Engineer: The target is bacterial 50S ribosomal protein L7, possibly just one domain of it: MSEVDNQKLLALLGLARRAGKLALGFSAVEQLVRKPGRTMVIAASDMGAAQKSKVQRFENLAGLVDDALTGRQMAAAFGREKLVIAGVNDPGFVKGIKKLLDAPSGGA

The starting design is an 83-residue minibinder: SRLRRTVEELHRLAIRLGKEFGMSERVLRRILREIRKEEDPEEIRKIMRQLIEFIILPAEDYEEGSEEAKRELREIMREAERQ

The two are predicted to dock like this:
């Protein structure tokens, strides 16, 4: 179940990137969080403790997904050597991610 | 090409459904422009699948028309896969 959900999450994030709506990396996500609108943050499940502390200080989040993707998976998906965090504040993508997370697995 | 015609059908449907479901027209149009720029048919189909899934997820909140909308989008995708 979780591997299928991971692929659907990556597909949504890829689409958000094509739409110009995906923030990649801490600097971009920090800038995004300061804007109006609540940010959905995707954090690598294997993120280090110092990085987790930074994420915990973010305010006004629409949600936090921290158990779906590893840093390796995120980095590979977006052509980065390292990537442990991404964010989106577009209401459509935030809603889509929330619905994906709430859906029963195996929407066969 | 037939795939390009199917992309144009998806464009019209996505804009109509996006309006109906309160989705950003600007976001949808940007994605559709990315599809139109793509020359590789498999990449075109990949982006089409992603867009269709993006639209279908929130459609479940709209009782009227949501099942018809899902059927229309899935038929578009089936047509694209046949080409």
């Amino acid at each position: 179940m979780s591997e299928v959900d991971n692929q659907k999450l990556l597909a949504l994030l890829g689409l958000a990137r094509r739409a110009g709506k995906l923030a990649l990396g801490f600097s971009a996500v920090e800038q995004l969080v300061r804007k109006p609108g609540r940010t959905m943050v995707i954090a690598a499940s294997d993120m280090g403790a110092a990085q987790k502390s930074k994420v915990q200080r973010f305010e006004n989040l629409a949600g936090l997904v921290d158990d779906a993707l590893t840093g390796r998976q995120m980095a590979a998906a977006f052509g980065r050597e390292k990537l442990v965090i991404a964010g989106v504040n577009d209401p459509g993508f935030v809603k889509g991610i929330k619905k994906l997370l709430d859906a029963p697995s195996g929407g066969a | 090409s037939r795939l390009r015609r199917t992309v144009e059908e998806l464009h019209r449907l996505a804009i109509r459904l996006g309006k109906e479901f309160g989705m950003s027209e600007r976001v949808l149009r940007r994605i559709l422009r990315e599809i139109r720029k793509e020359e590789d048919p498999e990449e075109i189909r990949k982006i089409m699948r992603q867009l269709i899934e993006f639209i279908i997820l929130p459609a479940e909140d709209y009782e009227e028309g949501s099942e018809e909308a899902k059927r229309e989008l899935r038929e578009i995708m089936r047509e694209a896969e046949r080409q």

How does it sit?

Analyst: Its second and third helices face the target. On helix 2, V27 rests against the target's K21 and F93, I31 against L15 and A19, and R30 hydrogen-bonds to the backbone of A19. On helix 3, F54 nestles among the target's L12, L15, G92 and F93, flanked by Q50 and L57. The binder's E34 and E43 form salt bridges with the target's R18, and D61 with K95 and K99. All structures and binding effects here are computed, reflecting a model's assessment of the interface rather than any measurement.

Engineer: What does S24D do?

Analyst: S24 lies in a binder loop and has no lasting contact with the target. With aspartate there, predicted affinity rises. D24 sits near the target's D90, a like charge that would normally be unfavorable, while the binder's R30 gains a hydrogen bond to the backbone of the target's R18. The loop may settle differently, but the new side chain's contacts don't explain the gain. S24D enters the parent sequence, the best design so far, against which each mutant is compared.

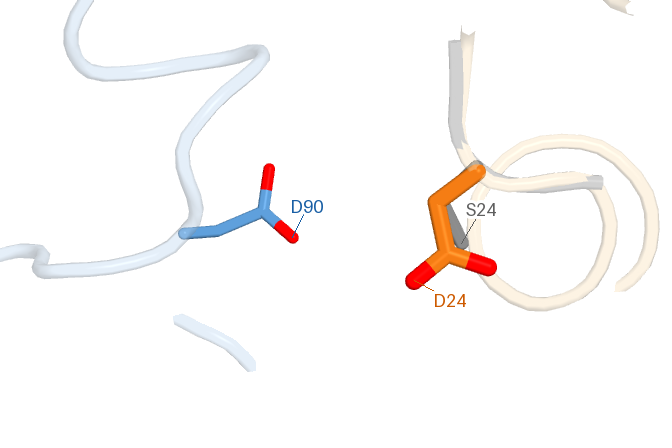
S24D near the target's D90, with the old side chain gray, the new one orange and target residues blue. Throughout, dashed lines are the polar contacts of just the one model drawn; the text follows the consensus of the predictions, so the two can differ.

Engineer: And I47G, on helix 3?

Analyst: I47 leans against the target's R18. Predicted affinity falls sharply. Glycine only grazes L15 and R18, and the neighborhood rearranges: the binder's R30 and E34 lose their bonds to R18, E38 and Q50 form new ones, and L51 meets L15. In this sequence, those new contacts apparently fail to make up for the lost ones. The parent sequence stays as it is.

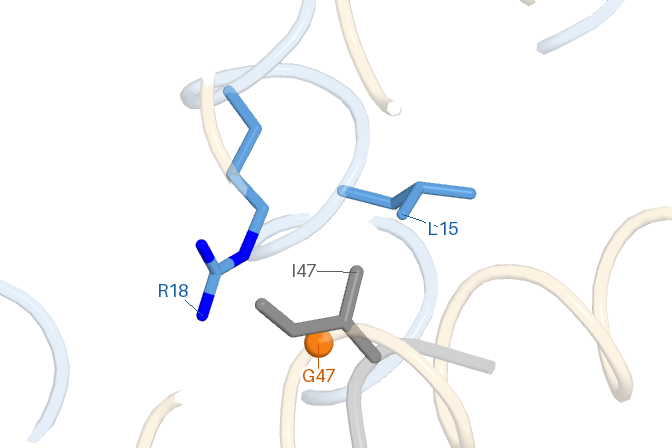
I47G beside the target's L15 and R18.

Engineer: What about reversing a charge with R30E?

Analyst: R30 touches the target's A19 and hydrogen-bonds to the backbone of R18. This mutant's predicted affinity falls. Glutamate still reaches A19, but the hydrogen bond is gone, probably because a carboxylate cannot donate one to a backbone carbonyl as arginine can. R30 stays.

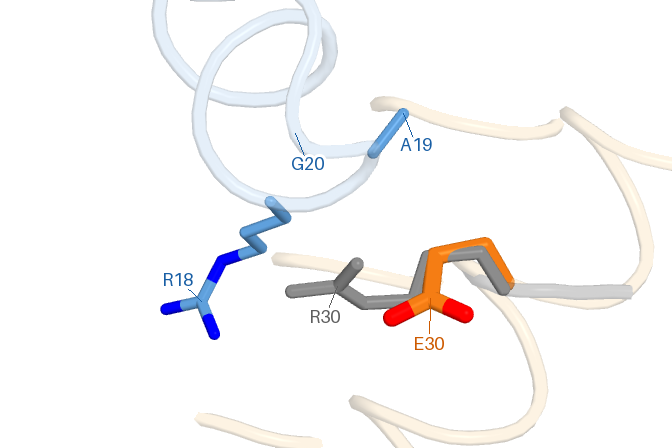
R30E with the target's R18, A19 and G20.

Engineer: How does Q50F fare?

Analyst: Q50, on helix 3, lies against the target's A11 and L15. Here predicted affinity falls steeply, and the model finds no reliable placement for the binder, so there are no new contacts to read. A rigid ring may be too bulky this close to the target's helix. The change is dropped.

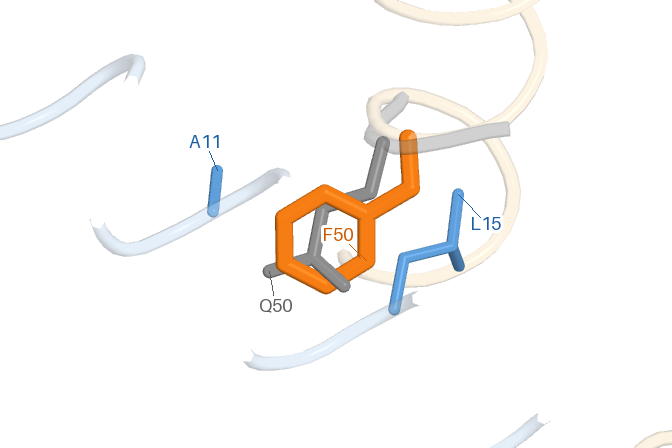
Q50F laid onto the earlier design's pose, beside the target's A11 and L15.

Engineer: Farther along that helix, what happens with P58R?

Analyst: P58 touches the target's K95. The change brings a rise in predicted affinity. R58 puts a positive charge close to K95, hardly an attraction, while the binder's D61 adds close contact with K99. The likelier benefit is in the backbone: proline lacks the amide hydrogen that a helix needs, so replacing it may steady this stretch. P58R is carried forward.

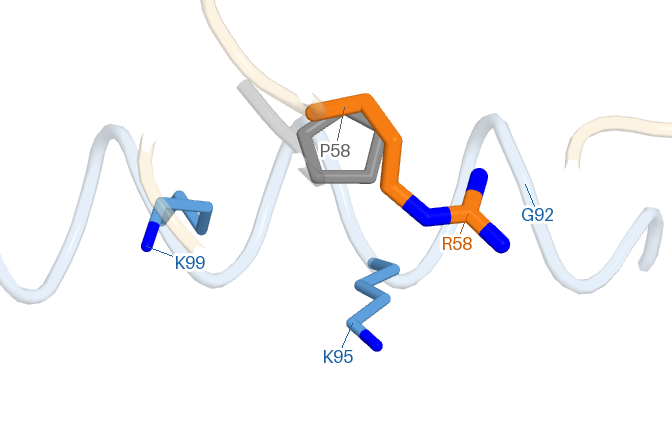
P58R with the target's G92, K95 and K99.

Engineer: What does E8A do on helix 1?

Analyst: The binder's E8 makes no regular contact with the target. Predicted affinity is essentially unchanged. Alanine makes none either, as fits a position away from the interface, and the parent sequence keeps E8.

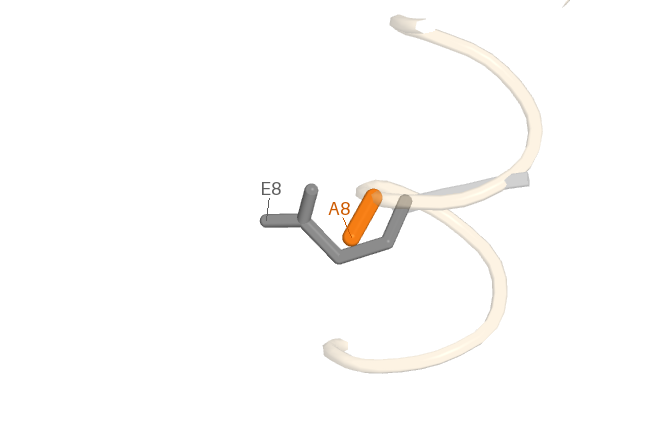
E8A, with no target residue near enough to draw.

Engineer: How about I31A+I47G+E53L together?

Analyst: I31 contacts the target's L15 and A19, I47 contacts R18, and E53, on helix 3, has no steady partner. For this combination, predicted affinity rises. A31 keeps L15 but lets go of A19, G47 skims L15 and R18, and L53 gains contact with the target's K8 and L12. The binder's I35 now meets R18, while Q50 reaches G14 and hydrogen-bonds to R18. E34 loses its salt bridge, and L57 and D61 give up some packing against G96 and K99, respectively.

Leucine plausibly extends the hydrophobic patch, and the smaller side chains may let the helices seat differently. No single change can take the credit, but I47G, costly alone, evidently depends on its company. All three join the parent sequence.

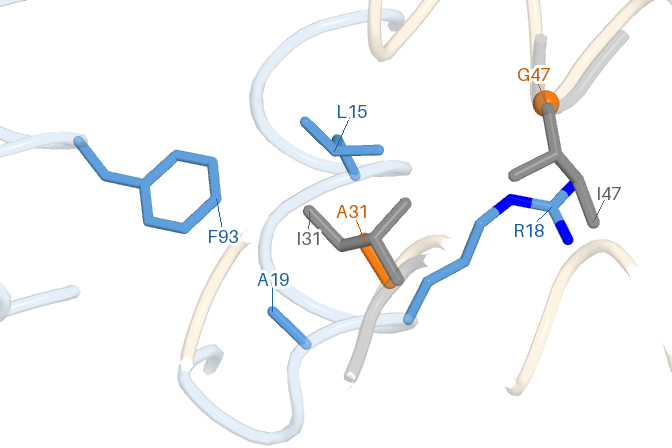
I31A and I47G with the target's L15, R18, A19 and F93.

Engineer: What comes of E38L?

Analyst: E38, in a binder loop, now forms a salt bridge with the target's R18. Predicted affinity holds about level. Leucine merely brushes R18, and the binder's I35 contact and E43 salt bridge with it also disappear. These interactions seem individually less important than they look, perhaps because exposed charges are also well satisfied by water. The change is not kept.

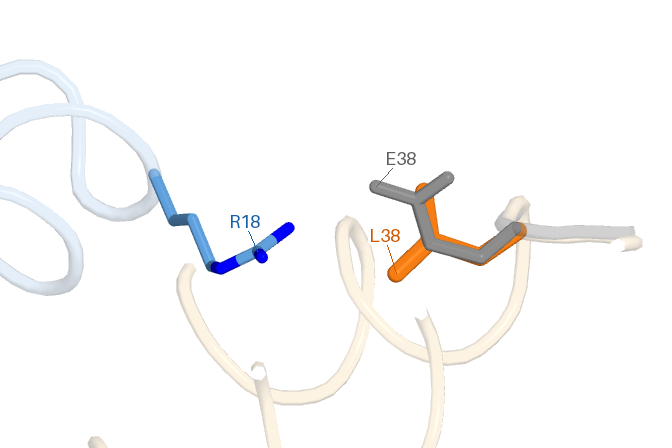
E38L beside the target's R18.

Engineer: And L57M?

Analyst: L57 lies against the target's L12 and K99. There is little difference in predicted affinity. Methionine keeps both, reaches G96 and L100, and makes a backbone hydrogen bond to K99, which also gains a salt bridge from the binder's E60. Meanwhile I35 parts from the target's R18, and L53 from L12. Gains and losses may cancel, and L57 remains.

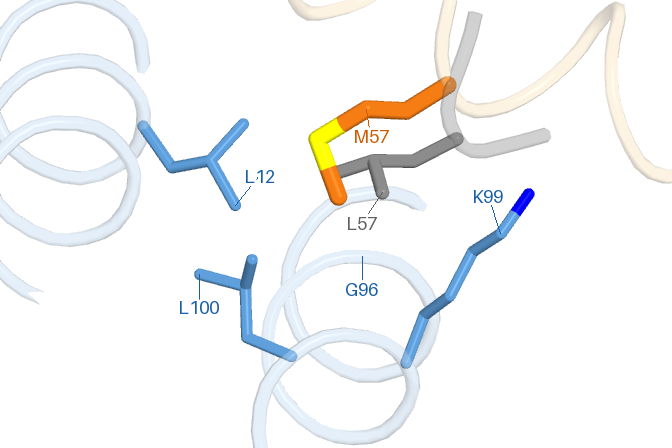
L57M among the target's L12, G96, K99 and L100.

Engineer: Does I52V make a difference?

Analyst: I52 is on helix 3 but does not consistently touch the target. Predicted affinity stays much the same. Valine doesn't engage the target either, and the binder seems to tolerate losing a methylene group here. The parent sequence is unchanged.

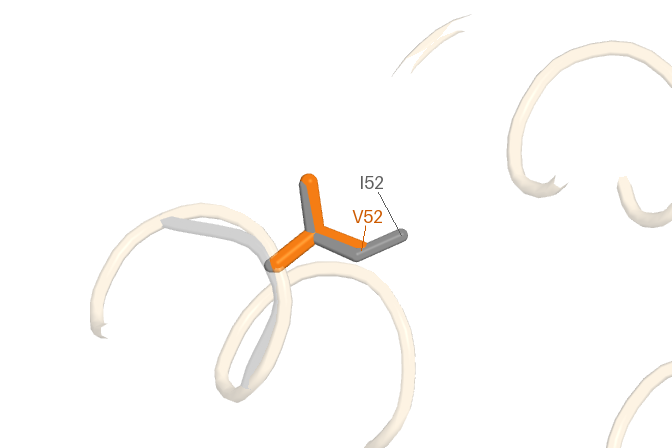
I52V, with no target residue within drawing range.

Engineer: What about K46E+G47A+E60M?

Analyst: All three sit on helix 3 with only glancing contacts: K46 with the target's R18, G47 with L15 and R18, and E60 with K99. Predicted affinity falls a long way. E46 has no steady contact, A47 meets R18 and M60 meets K99. The binder's A31 and L57 pick up A19 and L100, and D24 moves away from D90, but D61 loses its salt bridge to K95. That loss hardly accounts for so large a drop, and this mutant cannot separate the three changes. None is adopted.

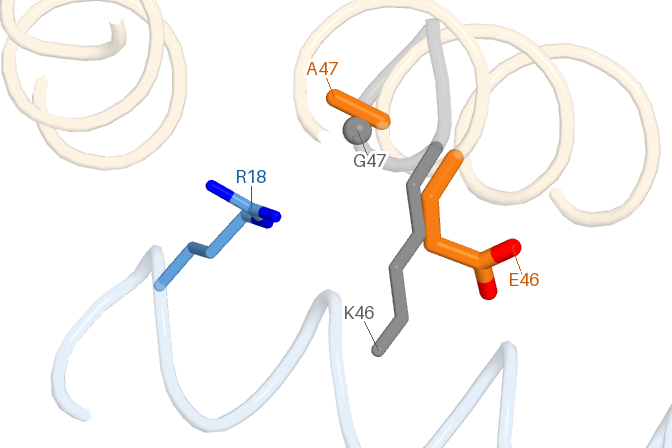
G47A and K46E near the target's R18.

Engineer: How does Q50Y+F54W+E60R turn out?

Analyst: Q50 fits against the target's A11, G14 and L15 and hydrogen-bonds to R18. F54 sits among L12, L15, G92 and F93, while E60 just brushes K99. The result is a large fall in predicted affinity, with no dependable binding arrangement. Larger rings may crowd the center, which would agree with Q50F, and arginine may repel the target's lysines. The individual effects are unresolved, and the parent sequence stands.

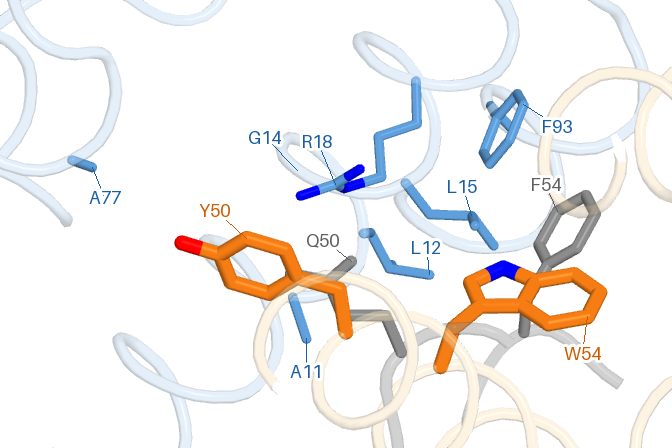
F54W and Q50Y with the target's A11, L12, G14, L15, R18, A77 and F93.

Engineer: What happens with E34V+I35T+L57A?

Analyst: E34 and I35, on helix 2, both rest against the target's R18, and L57 against L12 and K99. Predicted affinity falls heavily, and the model cannot settle on a complex. Shorter side chains could strip packing from both ends of the site, and valine and threonine are relatively poor helix formers. Any of these could contribute, and all three changes are left behind.

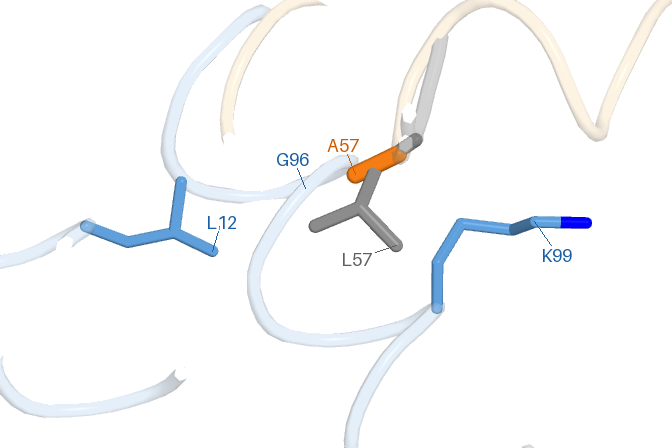
L57A with the target's L12, G96 and K99.

Engineer: And R30F+I35F+D61R?

Analyst: R30 touches the target's A19, I35 touches R18, and D61 forms salt bridges with K95 and K99. This mutant shows a steep fall in predicted affinity, and its placement is too uncertain to yield contacts. D61R would turn attraction to the lysines into repulsion, while the phenylalanines could crowd helix 2, though neither explanation is tested separately. The parent sequence takes none of them.

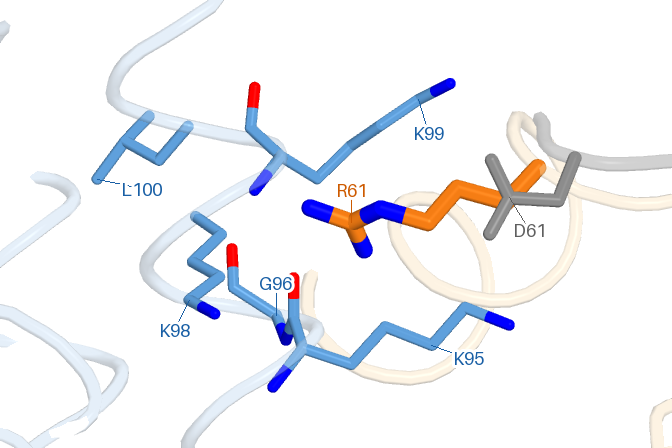
D61R laid onto the earlier design's pose, near the target's K95, G96, K98, K99 and L100.

Engineer: What does G47A do alone?

Analyst: G47 only skims the target's L15 and R18. Predicted affinity hardly moves. Alanine makes contact with R18, while the binder's I35 loses that contact and D61 loses its salt bridge to K95. So neither this methyl group nor that lost bridge seems enough to explain K46E+G47A+E60M, which points toward the other changes or their combination. G47 stays.

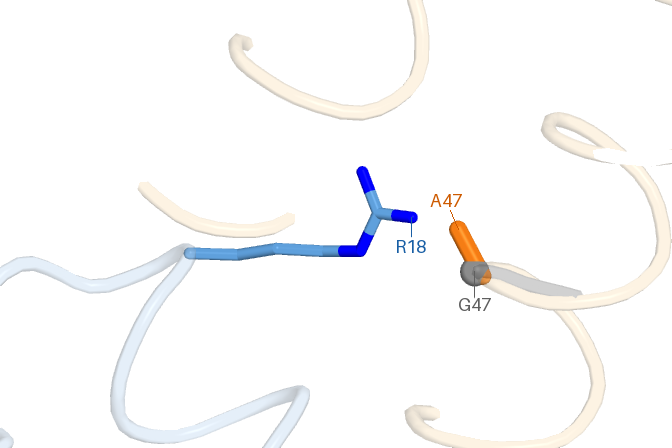
G47A beside the target's R18.

Engineer: And E60K?

Analyst: E60 has only slight contact with the target's K99. Predicted affinity is about the same. Lysine makes no lasting contact, suggesting that this position is peripheral enough to tolerate either charge. The change is not carried forward.

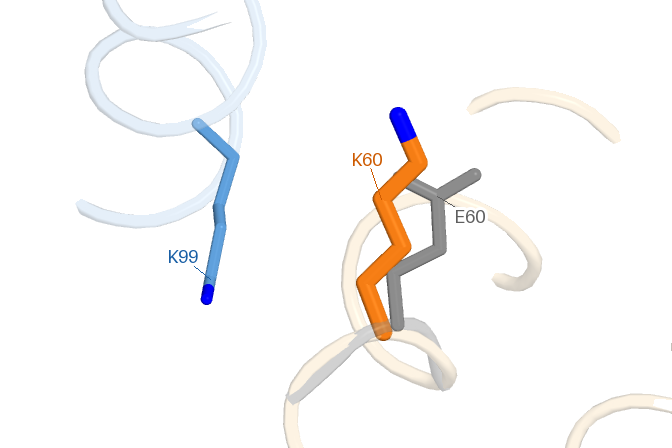
E60K near the target's K99.

Engineer: Which design comes out best overall?

Analyst: It is S24D+I31A+I47G+E53L+P58R, with a confidently modelled interface and predicted affinity far above the starting design's: SRLRRTVEELHRLAIRLGKEFGMDERVLRRALREIRKEEDPEEIRKGMRQLILFIILRAEDYEEGSEEAKRELREIMREAERQ

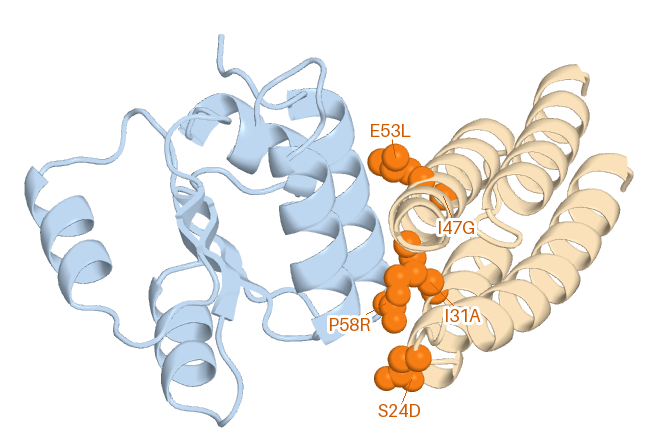
The final complex, with the target pale blue, the binder pale orange and side chains that differ from the start as orange spheres.

Engineer: What does this target want from a binder?

Analyst: The predictions favor a hydrophobic center over the target's L12, L15 and F93, supplied by the binder's V27, A31, L51, L53, F54 and L57, with methionine also tolerated at 57. Position 50 favors glutamine, which lies close to the target's helix and hydrogen-bonds to R18, over an aromatic ring. Small residues at 31 and 47 do well together with L53, but glycine at 47 does poorly without those partners.

Around that center, the favored design meets the target's R18 with packing from E34 and I35 and negative charge from E38 and E43, although E38 is replaceable. It pairs D61 with the target's K95 and K99. The predictions also prefer arginine to glutamate at 30, aspartate to serine at 24, and arginine to proline at 58. They argue against bulky rings at 50 and, less certainly because those changes come in groups, against enlarging F54, shortening E34, I35 and L57 together, or placing a positive charge at 61.